Q: Which surface of VF530, a DNA-binding protein from Pseudoalteromonas, is this nanobody meant to cover?

A: A patch of helices and loops, formed by the target's N-terminal end and two stretches further along its chain. It mixes charged, polar and nonpolar side chains.

Q: The target sequence is: MSNEELFGNNPLQGVKLEQVVSELVDQYGWELLHAYLQLNCFKNNPDLKSAAKFLRKTQWAQDKVENFYLYRLKNLPKPDDVQYQLPPRDRVIPEDHKPGEPCELSFSDAKRIQAKKEAKDRARTRKQRSNETNPWGN

The starting nanobody is: QVQLQESGGGLVQAGGSLRLSCKASGIVSSIYLTTWYRQAPGKERELVALIFSDGRANTVDSVKGRFTISRDNVQNTVYLEMNNLKPEDTAVYYCNARLSDSYDGYWGQGTQVTVSS

The two are predicted to dock like this:
């Protein structure tokens, strides 16, 4: 079974990672992408080949970028919870889900999202400290 | 360089059980995700179940409570245990293994499951 036969409606099918990054950069630029994704490969002297190389070696980062491609650039409807656990390239996209206009993005929205993530991380750190006496703690 | 071999399919009466196996060979240490899909004639391919190398597992709602996915790291095999089978479970079942250093998954050739009423 070829990937084209199973995943033909997935916009990532047959698209190399460098091309994914190229399309995102063409639409949004490196600075806005970094503001949303918080990946150093988009910040310090970014270029397509080095970014793609980093993402290829770093599955969580690749998933983050490919999720952004599907649901922000291509503006596809979000999948159900189980599909969402799959790497983005492994998702079966229903034929009636078509790419839409790229989402409009802004630095102010990116800052708001980042502030929410930092607050959540501080709350998680406080919870981990309160469990510090747990001998089976992580 | 991973090869996948599915087995355990066949014909079974409704209410019966089958256990599918997806045995991986080759350079298997980098497999981090194994997935079962199915495709019935004239229908869209659909996800059935997934399991990560760290043991996290899930099944889709249509088979939850009837299907269980598990793994045996010694045998490099992922199992799909299917209970209380229904005619609508009739399909070719495929396993896919994704490696941590590859962007494409590896596929088995599929195994037919036929559930008669």
């Amino acid at each position: 079974m070829s990937n084209e036969e199973l995943f033909g409606n997935n916009p990532l099918q047959g698209v190399k990672l460098e091309q994914v990054v190229s399309e995102l950069v063409d639409q949004y630029g490196w600075e806005l992408l970094h503001a949303y994704l918080q990946l150093n490969c988009f910040k310090n002297n970014p270029d397509l080949k080095s970014a793609a190389k980093f993402l290829r070696k770093t599955q969580w980062a690749q998933d983050k970028v490919e999720n952004f491609y599907l649901y922000r650039l291509k503006n596809l409807p979000k999948p159900d919870d189980v599909q969402y656990q799959l790497p983005p390239r492994d998702r079966v996209i229903p034929e009636d889900h078509k790419p839409g206009e790229p989402c409009e993005l802004s630095f102010s929205d990116a800052k708001r999202i980042q502030a929410k993530k930092e607050a959540k991380d501080r709350a998680r750190t406080r919870k981990q400290r309160s469990n510090e006496t747990n001998p089976w703690g992580n | 360089q991973v090869q996948l071999q599915e087995s355990g399919g066949g014909l079974v009466q409704a209410g019966g059980s089958l256990r599918l196996s997806c045995k991986a060979s080759g350079i298997v240490s980098s497999i981090y995700l194994t997935t079962w899909y199915r495709q019935a004639p004239g229908k869209e391919r659909e996800l059935v179940a997934l399991i990560f190398s760290d043991g996290r597992a899930n099944t889709v709602d249509s088979v939850k409570g009837r299907f269980t996915i598990s793994r045996d790291n010694v045998q490099n095999t992922v199992y799909l245990e299917m209970n209380n089978l229904k005619p609508e479970d009739t399909a070719v079942y495929y396993c896919n293994a994704r490696l941590s250093d590859s962007y494409d998954g590896y596929w088995g050739q599929g195994t037919q499951v036929t559930v008669s009423s």

How should I read what follows?

A: All structures, and all gains or losses in binding, are computed rather than measured. Numbering runs sequentially along each chain, without an antibody scheme.

Q: The starting design has no reliable pose, so its contacts are unknown. Give me a call on Phe52Tyr in CDR2 with Asp101Asn in CDR3: keep, cut, or indifferent?

A: Keep; predicted binding improves greatly, making this mutant the current lead. Tyr52 hydrogen-bonds to the backbone of target Gln85 and rests against Pro87. Asn101 hydrogen-bonds to the backbone of target Arg56 and Lys57 and lies against Arg56. Adding a hydroxyl and removing a charge near backbone carbonyls could both help.

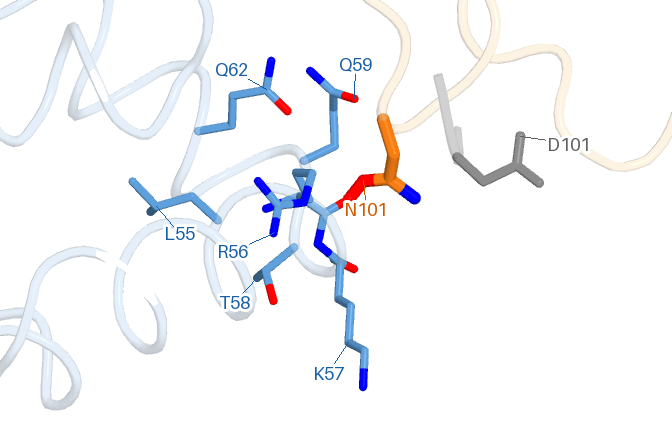
Asp101Asn beside target Arg56, Lys57 and Gln59, with the old side chain gray, the new one orange and target residues blue. Each close-up shows one of several predicted models, with close polar atoms joined by dashes; some don't hold up in repeat predictions, and the text doesn't count them.

Q: Does Tyr52His, replacing that tyrosine against target Gln85 and Pro87, leave binding intact?

A: No, it severely impairs predicted binding, and no dependable pose remains. The shorter histidine probably cannot reach the backbone as the tyrosine hydroxyl does.

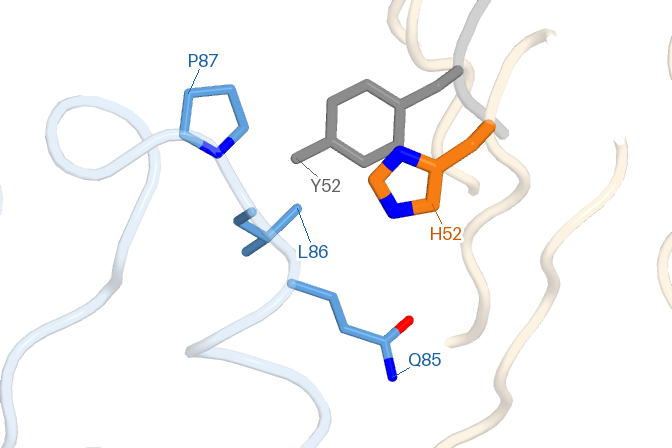
Tyr52His beside target Gln85, Leu86 and Pro87.

Q: In CDR2, Asn58 touches and hydrogen-bonds to target Gln85; in CDR3, Gly105 grazes target Asn3. Is it true, as my colleague thinks, that Asn58Gln with Gly105Ala binds more poorly than the current lead?

A: Yes, far more poorly by prediction, with no clear placement. A longer amide might misalign the hydrogen bond, or alanine might restrict the loop; the two cannot be separated here.

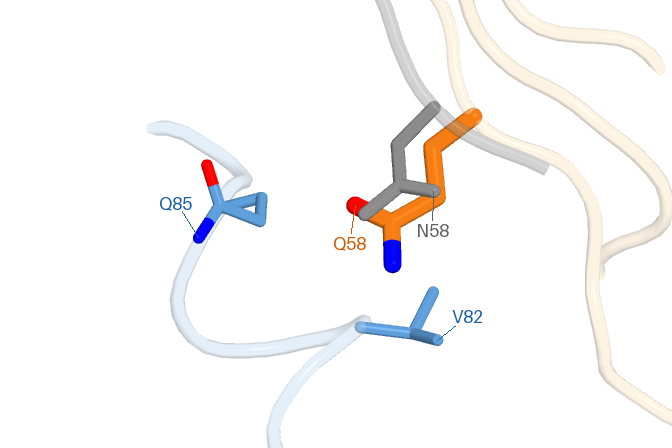
Asn58Gln beside target Val82 and Gln85.

Q: In CDR3, Arg98 forms a salt bridge with target Asp90 and lies against the like-charged Arg89, while Asp104 hydrogen-bonds to target Asn3. Is Arg98Trp with Asp104Ser predicted to strengthen or weaken binding?

A: To weaken it sharply, leaving the pose uncertain. Tryptophan cannot form the salt bridge, and serine may fall short of target Asn3.

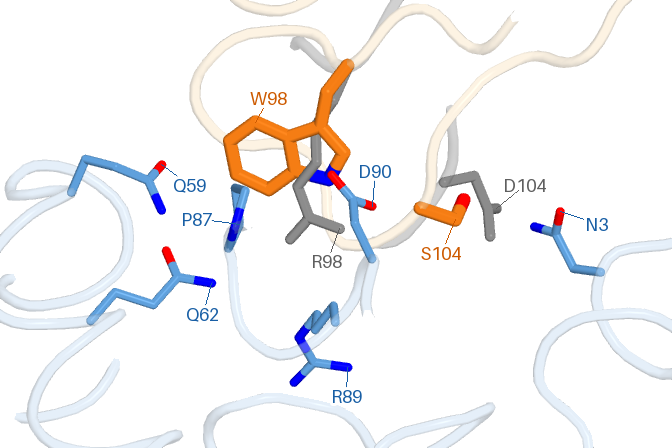
Arg98Trp and Asp104Ser with target Asn3, Arg89 and Asp90.

Q: Thr59 in CDR2 only brushes target Val82. Can you estimate whether Thr59Ile improves, impairs, or maintains binding?

A: It is expected to impair it badly, and no trustworthy pose emerges. So faint a contact does not explain the loss.

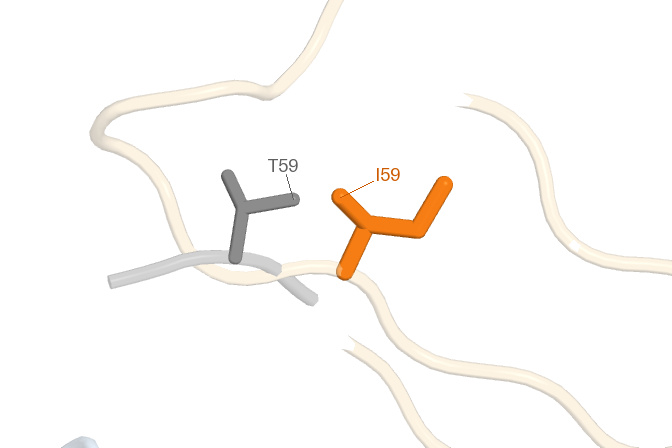
Thr59Ile, with no target residue near enough to draw.

Q: Leu33 in CDR1 rests on target Pro87, and Asn101 bonds to the backbone of target Arg56 and Lys57. In what direction, if any, would Leu33Gln with Asn101Arg move binding?

A: Steeply downward in the prediction, without a settled pose. A polar amide may suit the proline ring poorly, though this pair alone cannot assign blame.

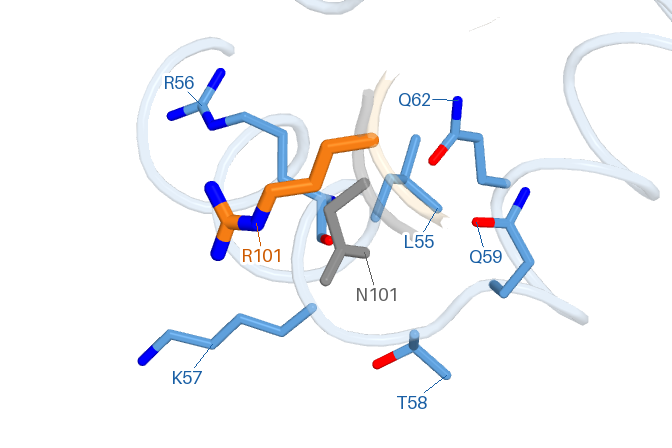
Asn101Arg, overlaid on the earlier design's pose, beside target Arg56, Lys57 and Gln59.

Q: Tyr32 in CDR1 lies against target Gln59 and Pro87 and hydrogen-bonds to Asp63. Binder Arg98 pairs with target Asp90. What is your call on Tyr32Arg with Arg98Gln: keep, cut, or indifferent?

A: Cut; computed binding is much worse, and the placement is unreliable. Losing the aromatic ring, the salt bridge or both could account for it.

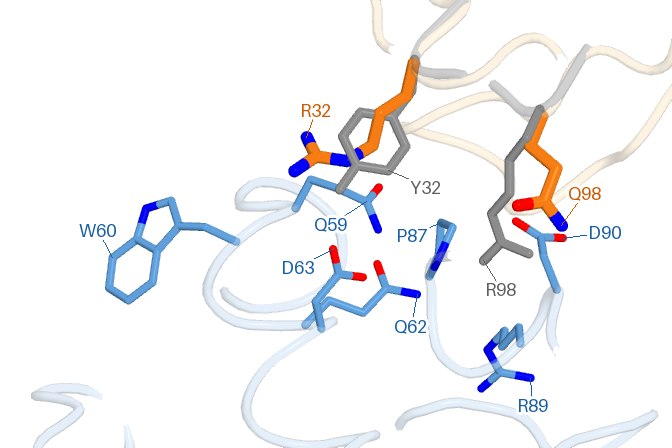
Tyr32Arg and Arg98Gln, overlaid on the earlier design's pose, with target Gln59, Asp63, Pro87 and Asp90.

Q: Does Leu33Val, shortening the CDR1 side chain on target Pro87, leave binding intact?

A: Yes, and predicted binding improves, so this becomes the current lead. Val33 still meets target Pro87, and framework Leu47 gains contact with target Leu86. A smaller residue that stays nonpolar may let the neighbouring surfaces settle together.

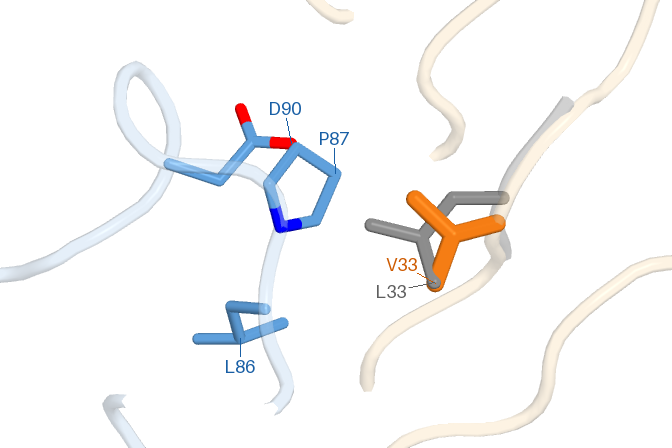
Leu33Val beside target Leu86, Pro87 and Asp90.

Q: In CDR3, Ser100 skims target Gln59, while Asn101 touches target Arg56 and Lys57 and makes backbone-mediated hydrogen bonds with Arg56 and Gln59. Does Ser100Leu with Asn101Asp bind more poorly, as my colleague suspects?

A: Yes, the predicted loss is large. Leu100 leans on target Gln59, Asp101 on target Arg56, and Arg98 on target Arg89, but the hydrogen bonds at 101 disappear. Aspartate's side chain cannot donate to a backbone carbonyl, which may matter despite the positive charges nearby. Leucine could also contribute.

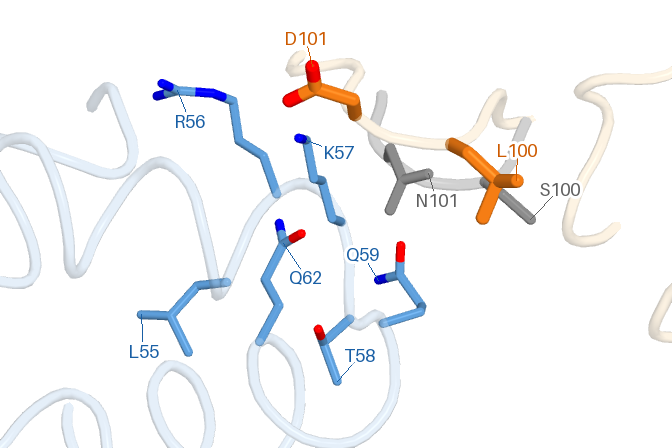
Ser100Leu and Asn101Asp beside target Arg56, Lys57 and Gln59.

Q: Val28 in CDR1 has no lasting target contact, and Leu50 in CDR2 sits against target Leu86. Should Val28Thr with Leu50Phe strengthen or weaken binding?

A: The pair is predicted to strengthen it, and both join the current lead. Thr28 still lacks a steady contact, while Phe50 covers target Gln85 and Leu86. Binder Thr35 reaches target Leu86, and binder Tyr37 meets target Phe7 and hydrogen-bonds to the Asp90 backbone. Binder Leu47 and Val60 leave target Val82, and Asn58 stops packing against target Gln85. The broader ring plausibly helps, though it is never tested alone.

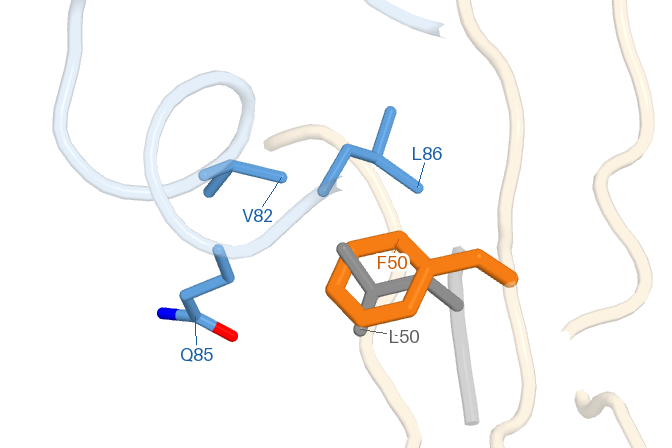
Leu50Phe beside target Val82, Gln85 and Leu86.

Q: Binder Asn101 now only grazes the target from Arg56 to Gln59. Would you estimate that Asn101Gln improves, impairs, or maintains binding?

A: It is expected to maintain it, so the current lead stays. Gln101 rests on target Arg56, while framework Arg45 loses a hydrogen bond to the target's Glu5 backbone and framework Tyr94 leaves target Met1. These changes may offset each other.

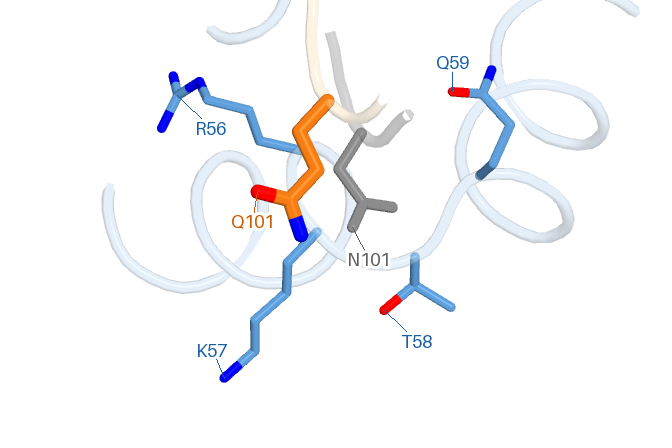
Asn101Gln beside target Arg56, Lys57, Thr58 and Gln59.

Q: Which way, if any, would Asn101Arg move binding from that same lightly engaged position?

A: Predicted binding stays about level, and Asn101 is retained. Arg101 just brushes target Arg56, and the backbone of binder Ser100 gains a hydrogen bond to target Gln59. This tolerance casts suspicion on Leu33Gln in the earlier pair, although the lead has since changed.

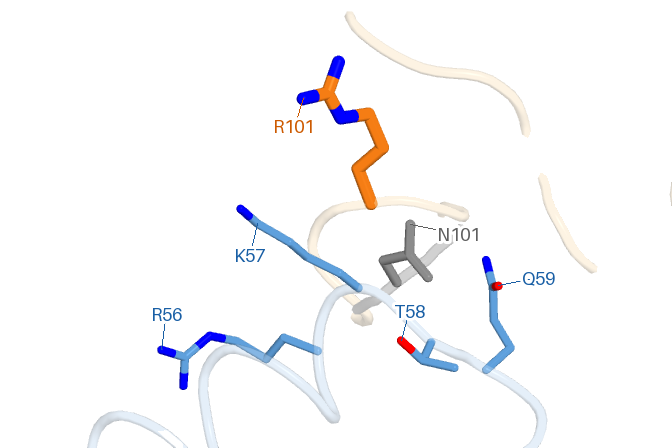
Asn101Arg beside target Arg56, Lys57, Thr58 and Gln59.

Q: Binder Tyr32 still touches target Gln59 and Pro87 and bonds to Asp63. Give me a call on Tyr32Gln: keep, cut, or indifferent?

A: Cut; modelled binding worsens greatly. Gln32 touches and hydrogen-bonds to target Gln59 but loses Asp63 and Pro87. Binder Thr35 and Tyr37 lose their recent contacts too, while new hydrogen bonds link Asp104 to target Gln13 and the Gly105 backbone to target Asn3. Tyrosine apparently bridges two target segments in a way glutamine cannot.

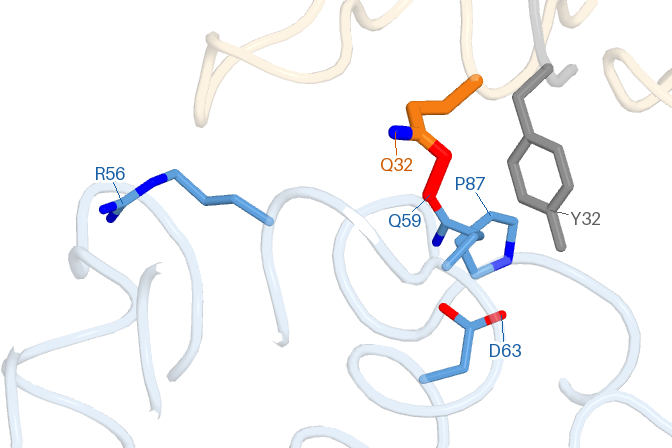
Tyr32Gln beside target Gln59, Asp63 and Pro87.

Q: In CDR3, Arg98 touches target Pro87 and pairs with Asp90, while Tyr103 lies against target Lys16, Arg56 and Arg89. Does Arg98Gly with Tyr103Trp leave binding intact?

A: No, predicted binding falls heavily, with no convincing pose. Glycine removes the salt bridge and may loosen the loop, while tryptophan may be too bulky.

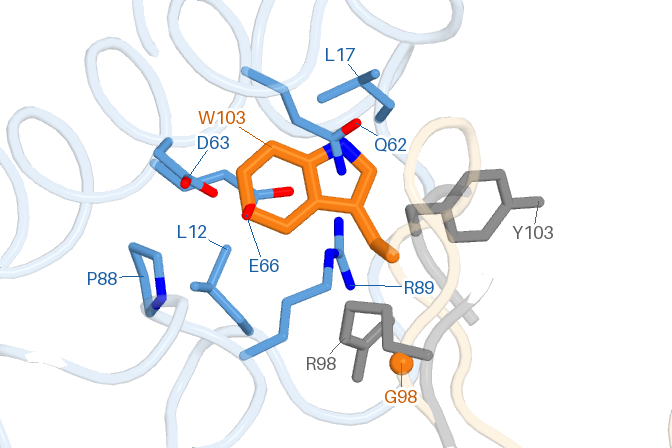
Arg98Gly and Tyr103Trp, overlaid on the earlier design's pose, with target Gln62, Asp63, Pro88 and Arg89.

Q: Tyr52Thr with Arg98Leu replaces the binder's partners for the target's Gln85 backbone and Asp90; both also touch target Pro87. My colleague expects poorer binding. Do you agree?

A: Yes, the prediction is far poorer, and the placement is unresolved. Threonine is probably too short for the backbone bond, and leucine offers aspartate no opposite charge.

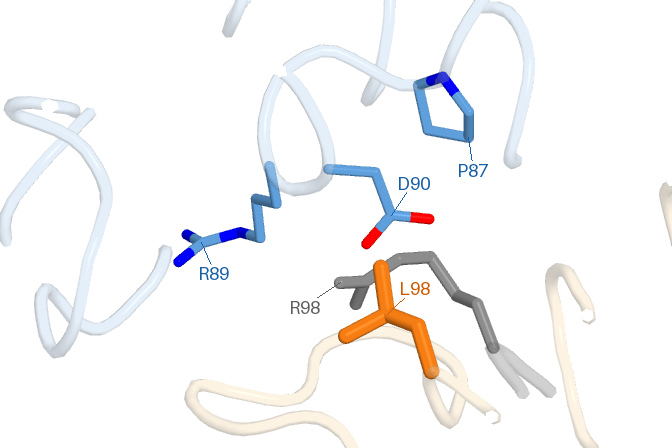
Arg98Leu beside target Pro87, Arg89 and Asp90.

Q: In CDR3, Tyr103 contacts target Lys16, Arg56 and Arg89, while Gly105 has no steady partner. Is Tyr103Leu with Gly105Leu predicted to strengthen or weaken binding?

A: To strengthen it, and this mutant becomes the current lead. Leu103 keeps only target Arg89, Leu105 reaches target Phe7, and Tyr32 adds packing against target Asp63. Binder Thr35 loses target Leu86, and Tyr37 loses target Phe7 and Asp90. Leucine against a phenyl ring is a plausible hydrophobic gain, but neither substitution is isolated.

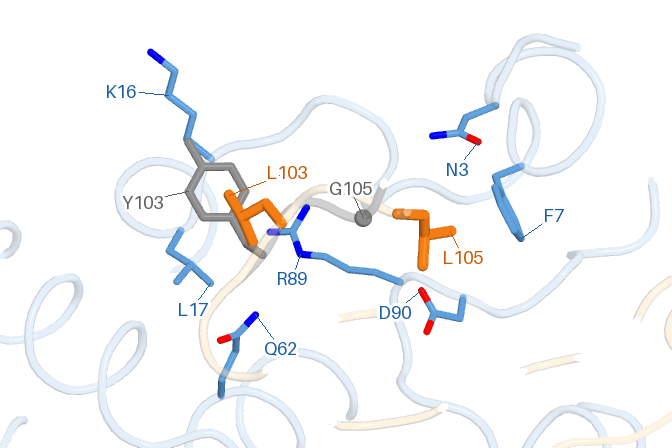
Tyr103Leu and Gly105Leu with target Phe7, Lys16 and Arg89.

Q: Binder Asn58 hydrogen-bonds to target Gln85, and Asn101 skims target Arg56 through Gln59. Does Asn58His with Asn101Arg, in your estimate, improve, impair, or maintain binding?

A: Computed binding is roughly maintained, so neither is carried forward. His58 trades the hydrogen bond for packing against target Gln85. Arg101 meets target Lys57 and bonds through its backbone to target Gln59, while Tyr32 loses its packing against target Asp63. The exchanges seem to balance.

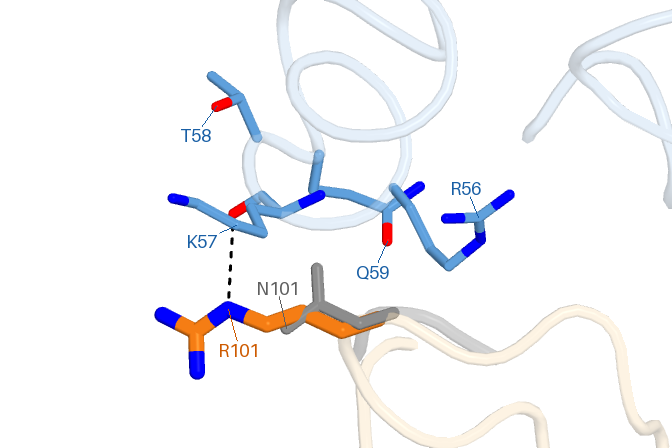
Asn101Arg with target Arg56, Lys57 and Gln59.

Q: Binder Tyr32 bonds to target Asp63 and touches Gln59, Tyr52 bonds to the target's Gln85 backbone, and both meet target Pro87. In what direction would Tyr32Phe with Tyr52Pro move binding?

A: Far downward, by prediction. Phe32 retains only target Gln59, Pro52 makes no lasting contact, and binder Asn58 loses its bond to target Gln85. Removing both hydroxyls probably matters, and proline may also distort CDR2.

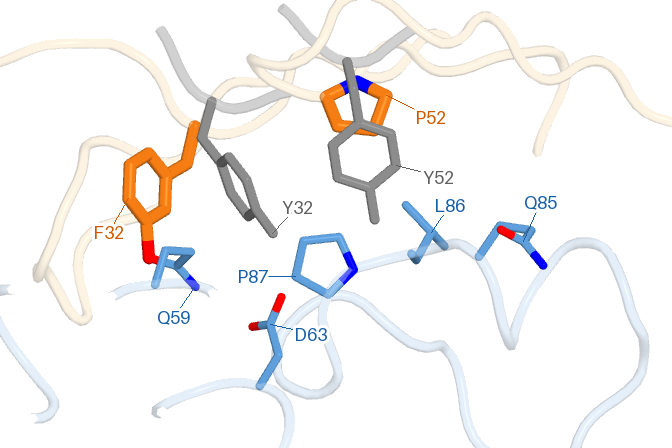
Tyr32Phe and Tyr52Pro with target Gln59, Asp63, Gln85 and Pro87.

Q: Which design comes out best overall?

A: The one carrying Val28Thr, Leu33Val, Leu50Phe, Phe52Tyr, Asp101Asn, Tyr103Leu and Gly105Leu, which is predicted to bind far better than the start. Its sequence is: QVQLQESGGGLVQAGGSLRLSCKASGITSSIYVTTWYRQAPGKERELVAFIYSDGRANTVDSVKGRFTISRDNVQNTVYLEMNNLKPEDTAVYYCNARLSNSLDLYWGQGTQVTVSS

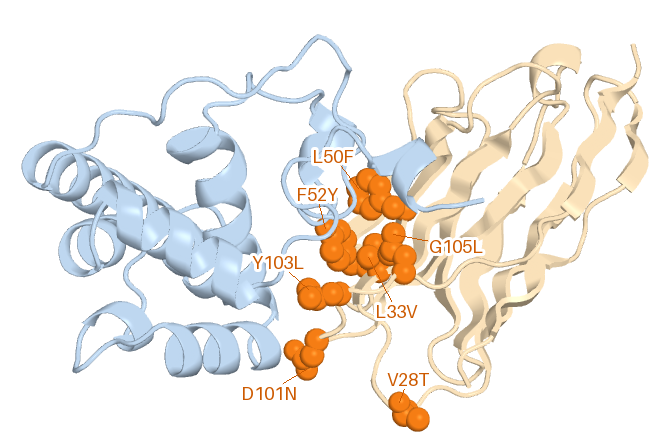
The whole final complex, with the target pale blue, the binder pale orange and side chains that differ from the start as orange spheres.

Q: What does this target want from a binder?

A: The predictions favor nonpolar cover over the target's Gln85 to Pro87 stretch, edged with well-placed polar bonds. On the binder, that means tyrosines at 32 and 52, their rings on target Pro87 and their hydroxyls suited to Asp63 and the Gln85 backbone. It also means a compact valine at 33, probably phenylalanine at 50, and arginine at 98 opposite target Asp90, although that arginine is only ever replaced alongside another substitution.

The target's N-terminal patch of Met1, Leu6 and Phe7 appears to suit hydrophobic packing, supplied by binder Leu105 and framework Tyr37, Arg45 and Trp107. Binder position 101 is more forgiving, accepting asparagine, glutamine or arginine in the later leads.

The predictions argue against replacing either key tyrosine or placing isoleucine at 59. Less certainly, because the evidence comes from paired substitutions, they also disfavor glutamine at 33, aspartate at 101 and giving up the positive charge at 98.